A nanobody against a Fodinibius HPt domain

The target is an HPt domain-containing protein from Fodinibius.

Target sequence: MTDLSYLREIAMGDDSIVIEATEAFLENTPATIENIQKYYKDGEWQKLYKQAHKIKPNLKYMGMERAHELILDIEEQANTGKISDDLGDKISEFCSLNKQALKELSDKIEALKA

Starting nanobody, numbered sequentially along the chain: QVQLVESGGGLVQAGGSLRLSCAASGSIFSLNVMGWYRQAPGKQRELVAAINSSGRTNYADSVKGRFTISRDNAKNTVYLQMNSLKPGDTAVYYCNLFYVDREGVRDYWGQGTQVTVSS

Predicted starting complex, target first:
């Protein structure tokens, strides 16, 4: 579930900022999800950290509370290299939430541009 | 890449005034929002005031009528004039810069400046 109300408040009526943020998310997130899964599978913890760190603020501004909670934990584990047994499950949940968000935001951006 | 430098904090008696400044350096997109947040010990960081690149402002209810945010776009500097200060305004004040580029949302924070209002 996504919620653009916070981003709209920050943008103070400038829909171009909201549109640009949403477009960047739609464009970049599919590759980011793939990279997170790949780097976890390959044990590339620093690369995983960088991907998590990069997407993190976007999740906040898209109102994705659970995904943001998950990425904070993913980021911390990747940074320290202390990997929990359930990190794979957390990454699967994170990816599922982002796939759902991509569908929702695709519809919302069409409405913003109308 | 972007650095925020805050100044102007300090100790002041209740009823007094302070003026905070925050200069942003580095690559900054023209469509941006700058603002001030504050955090008192044991509390969550909260918005105080924000201003976008066109001059539109937003204030927390607790500071309306007492605080004024302004900006100098040529210098990428934001100012917070704080009048009629109260002990409850005591906090670390953080400058914030928000904008969007091709990689997504950019969210930058200063190191914070302490404001202490004595009764």
């Amino acid at each position: 579930m996504t919620d653009l109300s916070y981003l709209r408040e920050i943008a103070m009526g400038d829909d171009s900022i909201v549109i640009e943020a949403t477009e960047a998310f739609l464009e970049n997130t599919p590759a980011t999800i793939e990279n997170i899964q790949k780097y976890y599978k390959d044990g590339e913890w620093q690369k995983l950290y960088k991907q998590a760190h990069k997407i993190k603020p976007n999740l906040k501004y898209m109102g994705m509370e659970r995904a943001h909670e998950l990425i904070l934990d993913i980021e911390e584990q990747a940074n320290t290299g202390k990997i929990s047994d359930d990190l794979g499950d957390k990454i699967s949940e994170f990816c599922s939430l982002n796939k759902q968000a991509l569908k929702e935001l695709s519809d919302k951006i069409e409405a913003l541009k109308a | 890449q972007v650095q925020l430098v805050e100044s102007g904090g300090g100790l002041v008696q209740a009823g007094g005034s302070l003026r905070l400044s925050c200069a942003a350096s580095g690559s900054i997109f023209s469509l941006n929002v700058m603002g001030w947040y504050r955090q008192a010990p044991g509390k969550q960081r909260e918005l105080v005031a924000a201003i976008n690149s066109s001059g539109r402002t937003n204030y927390a209810d607790s500071v309306k009528g007492r605080f004024t945010i302004s900006r100098d776009n040529a210098k990428n500097t934001v100012y917070l004039q704080m009048n009629s200060l109260k002990p409850g305004d005591t906090a670390v004040y953080y400058c914030n810069l928000f904008y969007v580029d091709r990689e997504g949302v950019r969210d930058y924070w200063g190191q914070g400046t302490q404001v202490t209002v004595s009764s």

Every structure and every change in binding described here is computed, not measured.

The T57I, E103V variant is predicted to associate with the target less readily than the starting design, the first incumbent. Position 57 in CDR2 only grazes target M12 with either side chain. In CDR3, valine rests against target K54 and makes a backbone hydrogen bond to target N28. Removing an acid near that lysine may cost more than these contacts repay, though the swaps cannot be separated.

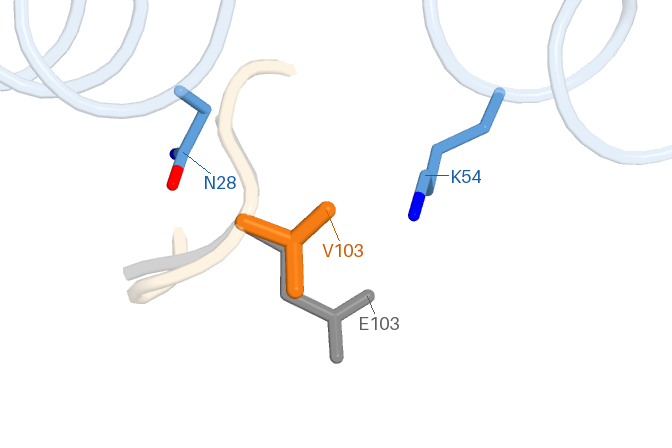
E103V beside target N28 and K54, with the old side chain in gray, the new one in orange and target residues in blue. Only one of the repeated predictions is pictured each time, with dashes for its possible hydrogen bonds; the description keeps to bonds found in a majority of the models.

The pair R56L and D107W is computed to reduce affinity. Leucine gives up the arginine's packing and backbone hydrogen bond at target M12. Tryptophan reaches target I10 and still hydrogen bonds to target Y61, but it cannot replace the aspartate's salt bridge with target K60. Binder F98 also slips off Y61, suggesting that the large ring disturbs its neighbours.

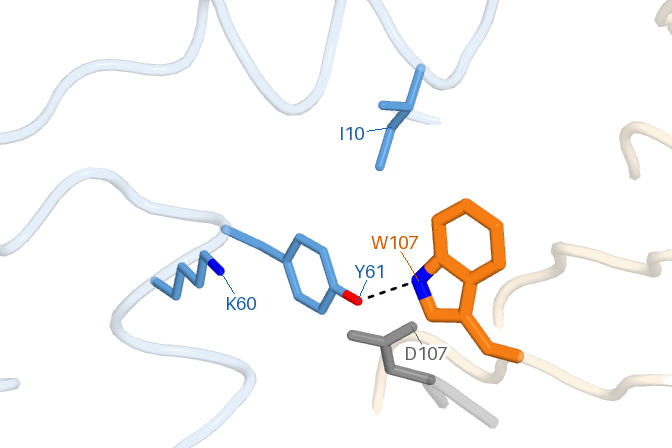
D107W with target I10, K60 and Y61.

Carrying I51V and N58D, the binder forms a predicted interaction that roughly matches the incumbent's, and the incumbent stays. Both CDR2 positions lie at the fringe of target M12. The aspartate loses the asparagine's faint contact with target E9, so there is apparently little to give up.

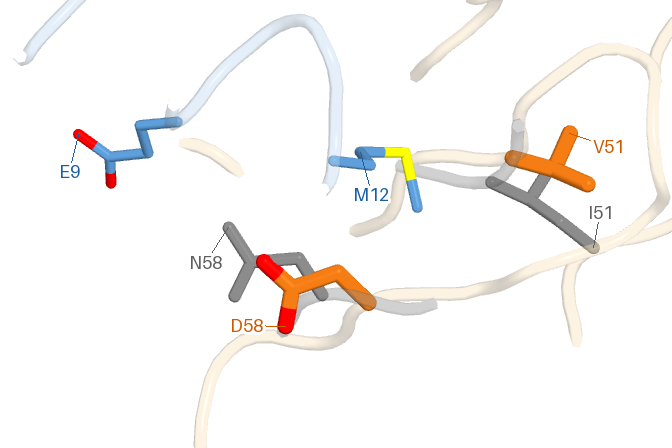
N58D and I51V near target E9 and M12.

If N52S and G104R are engineered into the binder, the target is expected to find it a looser partner. The shorter serine largely withdraws from target M12, and the hydrogen bond from binder R56 moves from that residue's backbone to target G13. Arginine at 104 lies against target K54, putting like charges together where glycine had no side chain. Either swap could be responsible.

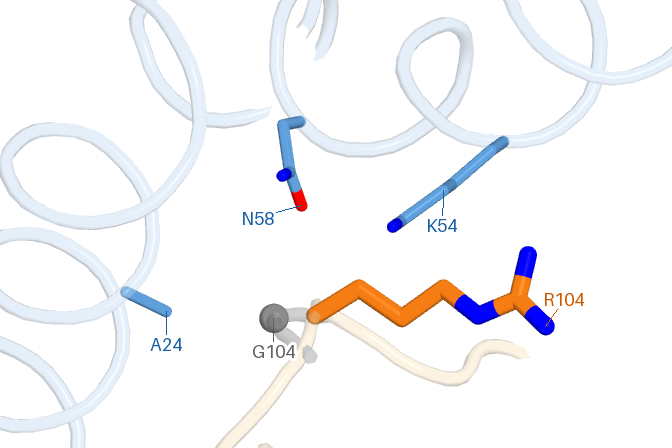
G104R among target A24, K54 and N58.

The F98Y, R102F variant is predicted to associate far less readily, and no reliable complex emerges. In the incumbent, F98 sits among target L7, I10, I17 and Y61, a largely nonpolar setting that may suit an added hydroxyl poorly. Phenylalanine at 102, meanwhile, cannot form the arginine's salt bridge with target E27.

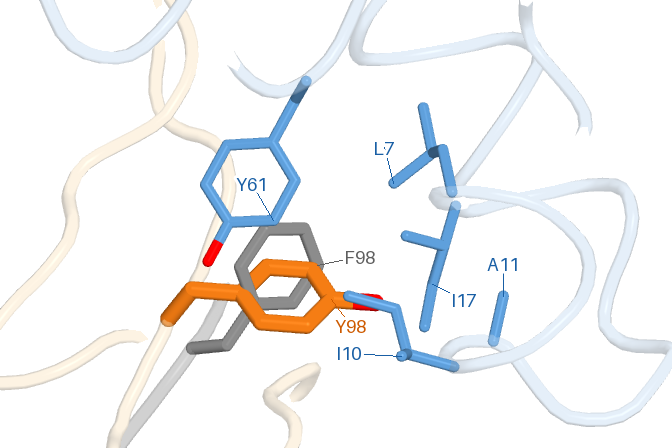
F98Y with target L7, I10, A11, I17 and Y61.

Together, R56W and G104V are strongly affinity-reducing in the model, again leaving the binder's placement uncertain. Both add bulk, one where arginine meets target M12 and the other where glycine skims target A24, N28 and N58. Glycine permits backbone turns that branched valine resists, so a distorted CDR3 is one possible cause.

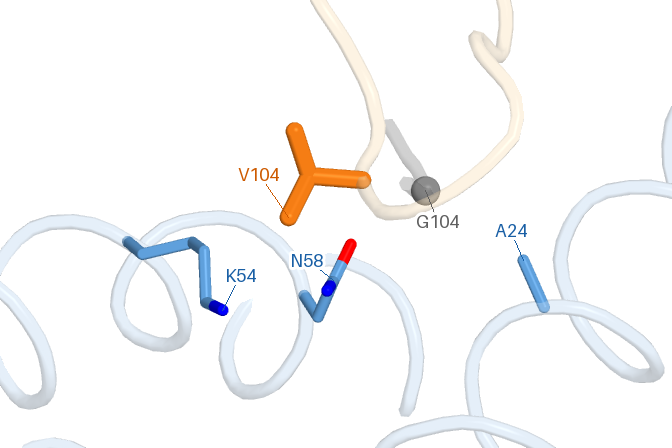
G104V beside target A24, K54 and N58.

With N52R and D107S, the computed interaction is weaker than the incumbent's. Arginine keeps contact with target M12, extends to target I17 and forms a salt bridge with target D14, although binder V33 loses M12. Serine preserves the contacts with target Y61 but not the salt bridge to target K60. The new charge pair in CDR2 does not appear to make up for these losses.

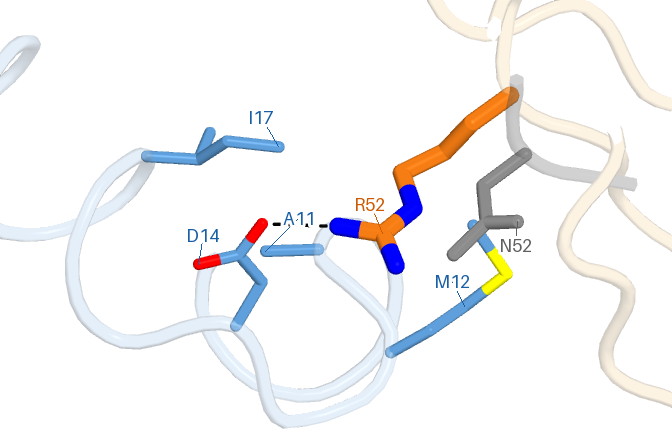
N52R with target A11, M12, D14 and I17.

Given N52L and R102K, the binder is expected to be an essentially unchanged partner, and neither swap is kept. Leucine lies against target M12 as asparagine did, while binder V33 loses that contact. Lysine retains the backbone hydrogen bond to target N28 but drops the salt bridge with target E27, which suggests that this bridge is dispensable.

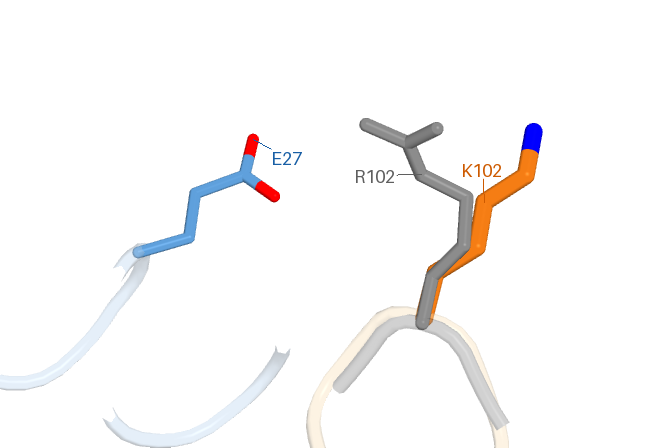
R102K and target E27.

The I51L variant is predicted to associate more readily and becomes the incumbent. Neither isomer does more than brush target M12, and the gains lie elsewhere. Binder L31 meets target E20, binder N52 hydrogen bonds to the backbone of target A11, and binder V105 meets target A21. The swap probably acts indirectly, by adjusting how the loops sit.

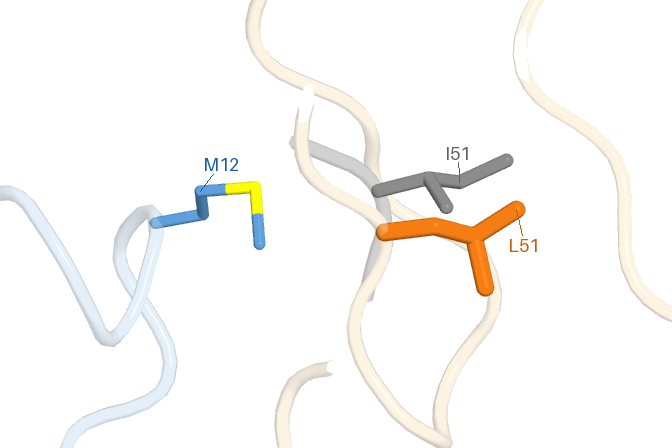
I51L near target M12.

The combination of L31A, F98Y and D107S is computed to reduce affinity sharply. Alanine in CDR1 is too short to keep the leucine's contacts with target I17 and E20. Tyrosine holds target I10 but loses L7, I17 and Y61, and serine again forfeits the salt bridge to target K60. Binder N52 also comes away from target A11 and M12. With so much of the interface eroded, no single swap can be blamed.

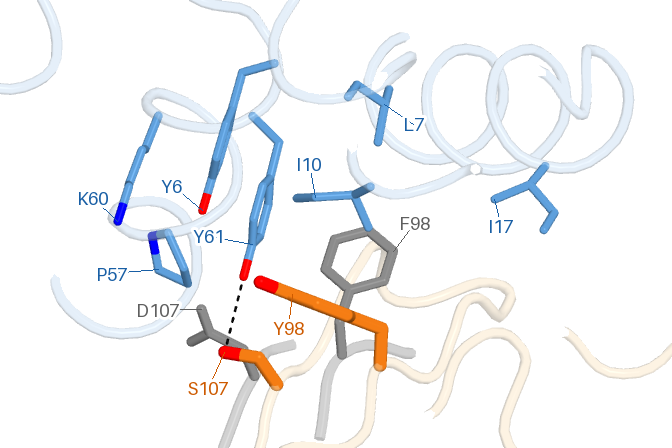
F98Y and D107S with target Y6, L7, I10, I17, P57, K60 and Y61.

Carrying N32V and R56Y, the binder makes a weaker predicted interaction. Valine loses the asparagine's marginal contact with target I17. Tyrosine scarcely reaches target M12 and makes no hydrogen bond to the backbone there or at target G13, as arginine did. Binder L31 gains target S16, but a large ring seems an awkward fit against this target loop.

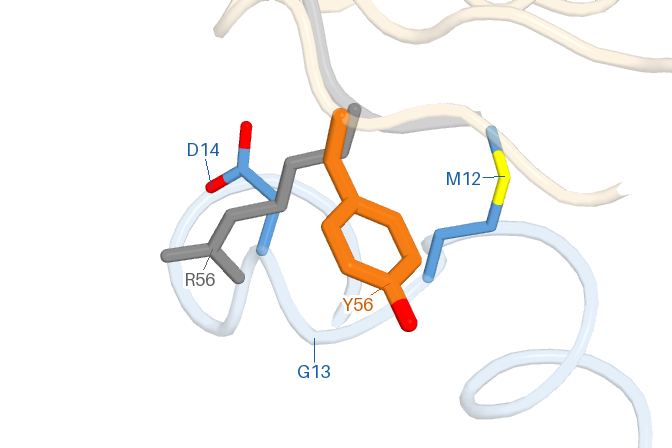
R56Y beside target M12, G13 and D14.

If N58K, V105I and D107E are introduced, the target is expected to find the binder a tighter partner, and this variant becomes the incumbent. Lysine adds a salt bridge with target E9 while staying against target M12. Isoleucine, one carbon larger than valine, reaches target L7 and keeps target A21, Y61 and the backbone hydrogen bond to target N58. Glutamate preserves the aspartate's links to target K60 and Y61. Each suits its surroundings chemically, but the credit belongs to the group.

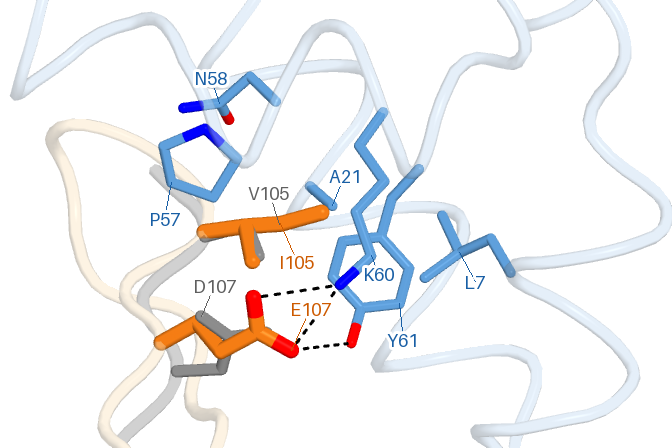
V105I and D107E with target L7, A21, P57, N58, K60 and Y61.

The V33L, R102Y, E107L variant is predicted to associate much less readily, with no dependable arrangement on the target. Leucine at 107 can neither pair with target K60 nor hydrogen bond through its side chain to target Y61. The larger residue at 33 may crowd target M12, and an aromatic ring again replaces the arginine near target N28. These explanations remain tentative without a trustworthy structure.

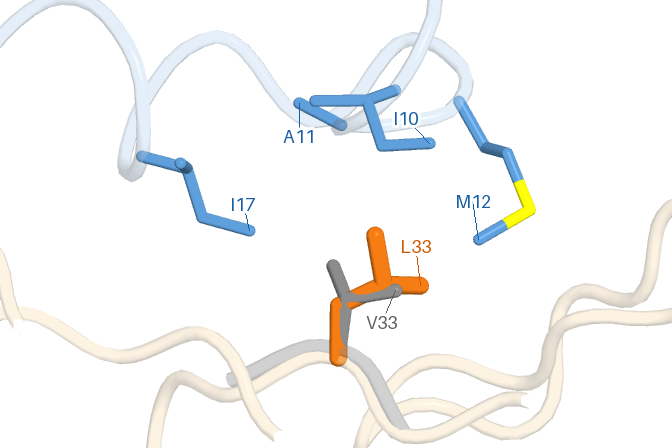
V33L, with the variant laid onto the incumbent's pose, beside target I10, A11, M12 and I17.

Taken together, N52W, S53N and T57Y are affinity-reducing by prediction. Tryptophan lies against target I10 and M12, and the backbone hydrogen bond moves from target A11 to I10. Position 53 loses its slight contact with target D14, and position 57 stays peripheral. Binder R56 loses its hydrogen bond to M12 and binder F98 leaves target I17, as though the added bulk displaces established contacts.

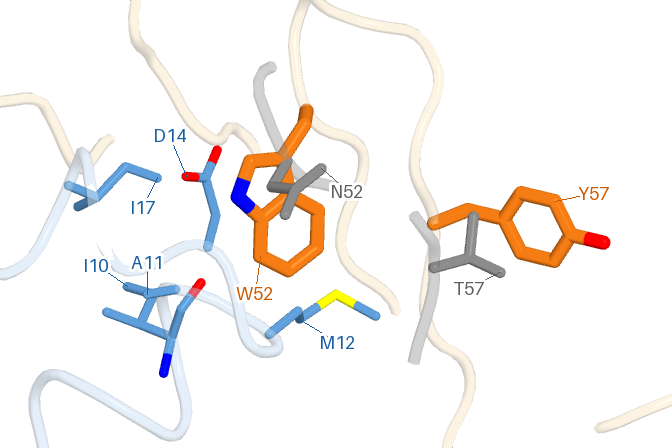
N52W and T57Y with target I10, A11, M12, D14 and I17.

With L51I and R106S, the binder forms a stronger computed interaction and takes over as incumbent. Position 51 returns to its original isoleucine, still at the edge of target M12, and position 106 has no lasting target contact before or after. Elsewhere, binder E103 gains a salt bridge with target K54 and binder V33 regains target I10. Since leucine was favored earlier, either R106S drives the gain or the preference at 51 depends on context.

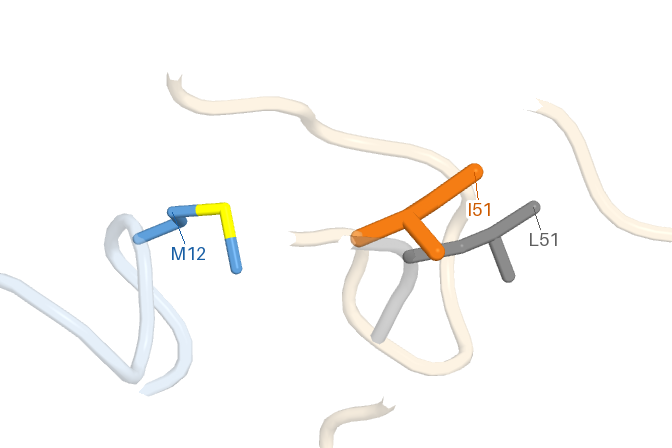
L51I near target M12.

If N52V and E103Q are built in, the binder is expected to be a looser partner. Valine touches target A11 and M12 but lacks the amide that bonded to the A11 backbone, and binder V33 loses target I10 and M12. Glutamine has nearly the shape of glutamate without its charge, and the salt bridge to target K54 disappears. Both swaps remove a polar interaction, which plausibly accounts for the decline.

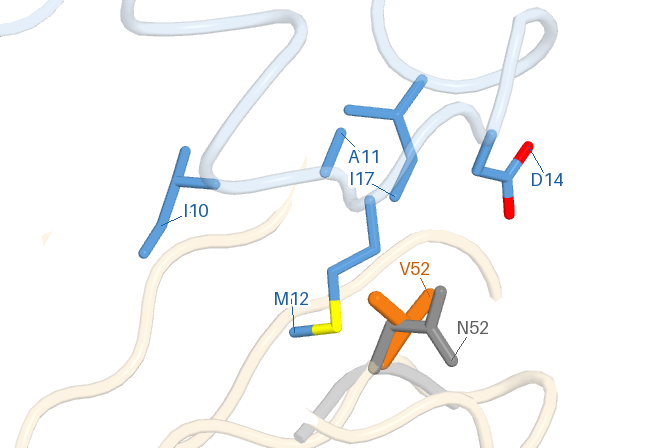
N52V with target I10, A11, M12, D14 and I17.

The R56Y, E107P variant is predicted to associate far less readily, and its position on the target cannot be assigned with confidence. Tyrosine at 56 has already appeared in a less favored variant. Proline removes the carboxylate that engages target K60 and Y61, and it may also bend the base of CDR3.

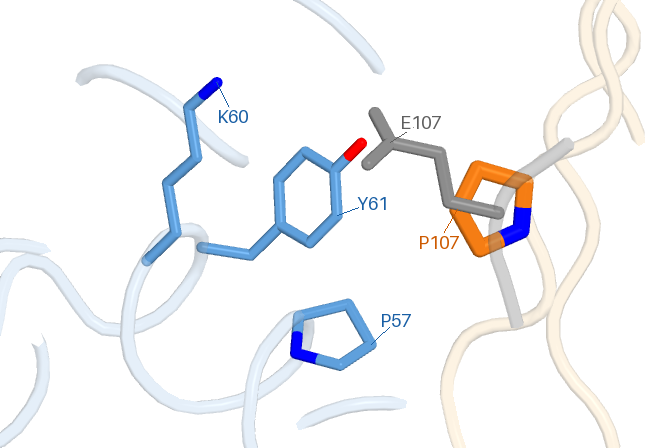
E107P with target P57, K60 and Y61.

The pair R56P and D101T is computed to enhance affinity and is carried forward. Proline stays against target M12 without the arginine's hydrogen bond, so that bond is evidently not required. Threonine only skirts target E20 and A24, but it removes a negative charge near the glutamate. Binder N52 gains a hydrogen bond to target D14, and binder R102 a backbone hydrogen bond to E20. A stiffer CDR2, reduced repulsion or both could explain the gain.

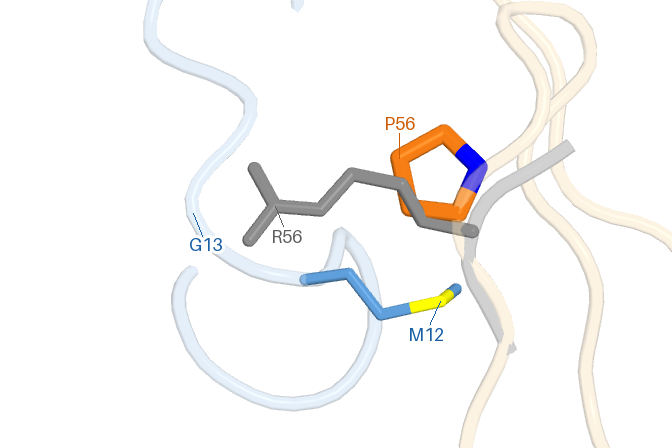
R56P beside target M12 and G13.

Carrying G104D, the binder forms a much weaker predicted interaction, and the incumbent stands. Glycine only skims target A24, N28 and N58, and aspartate makes no stable contact at all. Yet distant contacts vanish: binder L47 leaves target I10, P56 leaves target M12, and K58 loses its packing against target E9. This lone swap suggests that glycine supports a CDR3 shape on which the seating of the whole binder depends.

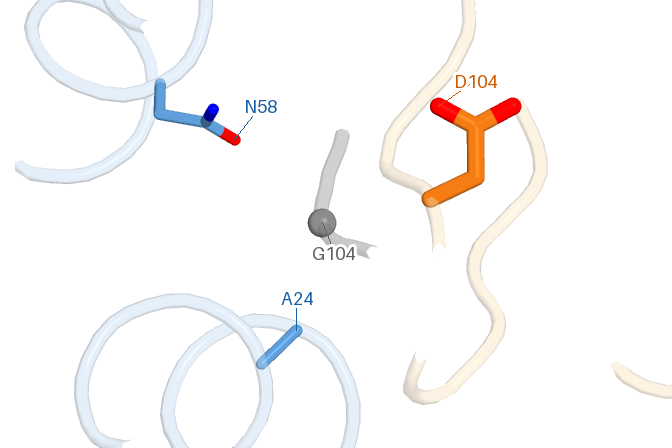
G104D near target A24 and N58.

The best design is therefore the variant that introduced R56P and D101T, which also carries N58K, V105I, R106S and D107E. It is predicted to bind far better than the starting nanobody, and its modelled interface is a confident one.

Final sequence: QVQLVESGGGLVQAGGSLRLSCAASGSIFSLNVMGWYRQAPGKQRELVAAINSSGPTKYADSVKGRFTISRDNAKNTVYLQMNSLKPGDTAVYYCNLFYVTREGISEYWGQGTQVTVSS

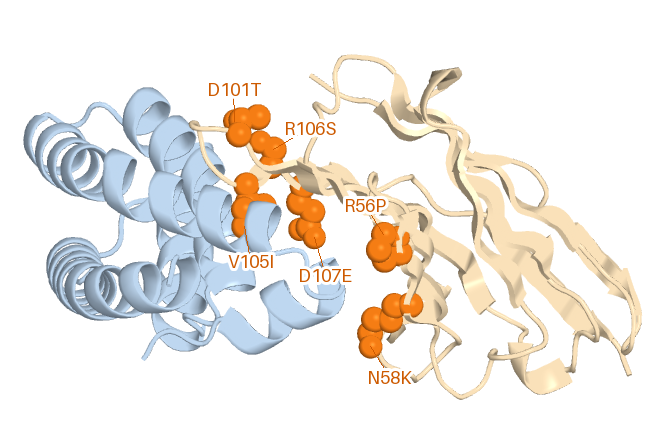
The final complex, with the target in pale blue, the binder in pale orange and side chains that differ from the start as orange spheres.

The predictions favor a binder that covers the target's nonpolar helical surface with well-fitted side chains. Phenylalanine at 98 meets target L7, I10 and Y61, and isoleucine at 105 meets target L7, A21 and Y61. Binder L31 and V100 extend the cover to target I17, E20 and A21, while framework L47 touches target I10 and framework Y37 hydrogen bonds to target Y6.

Around this core, the models favor complementary charges: an acid at 107 for target K60 and Y61, glutamate at 103 for target K54, and lysine at 58 for target E9. Position 102 bonds through its backbone and appears to accept arginine or lysine. At the target's M12 loop, the favored residues are modest in size, with asparagine at 52 bonding to target A11 and D14, and proline at 56 resting on M12.

The predictions argue most directly against replacing G104. Every variant that removes the acid at 107 or 103, puts tyrosine at 98, or places an aromatic ring at 52, 56 or 102 also fares worse, although each carries other swaps too. Positions with little direct contact, such as 51, 101 and 106, remain worth varying, since the computed gains often appear at their neighbours.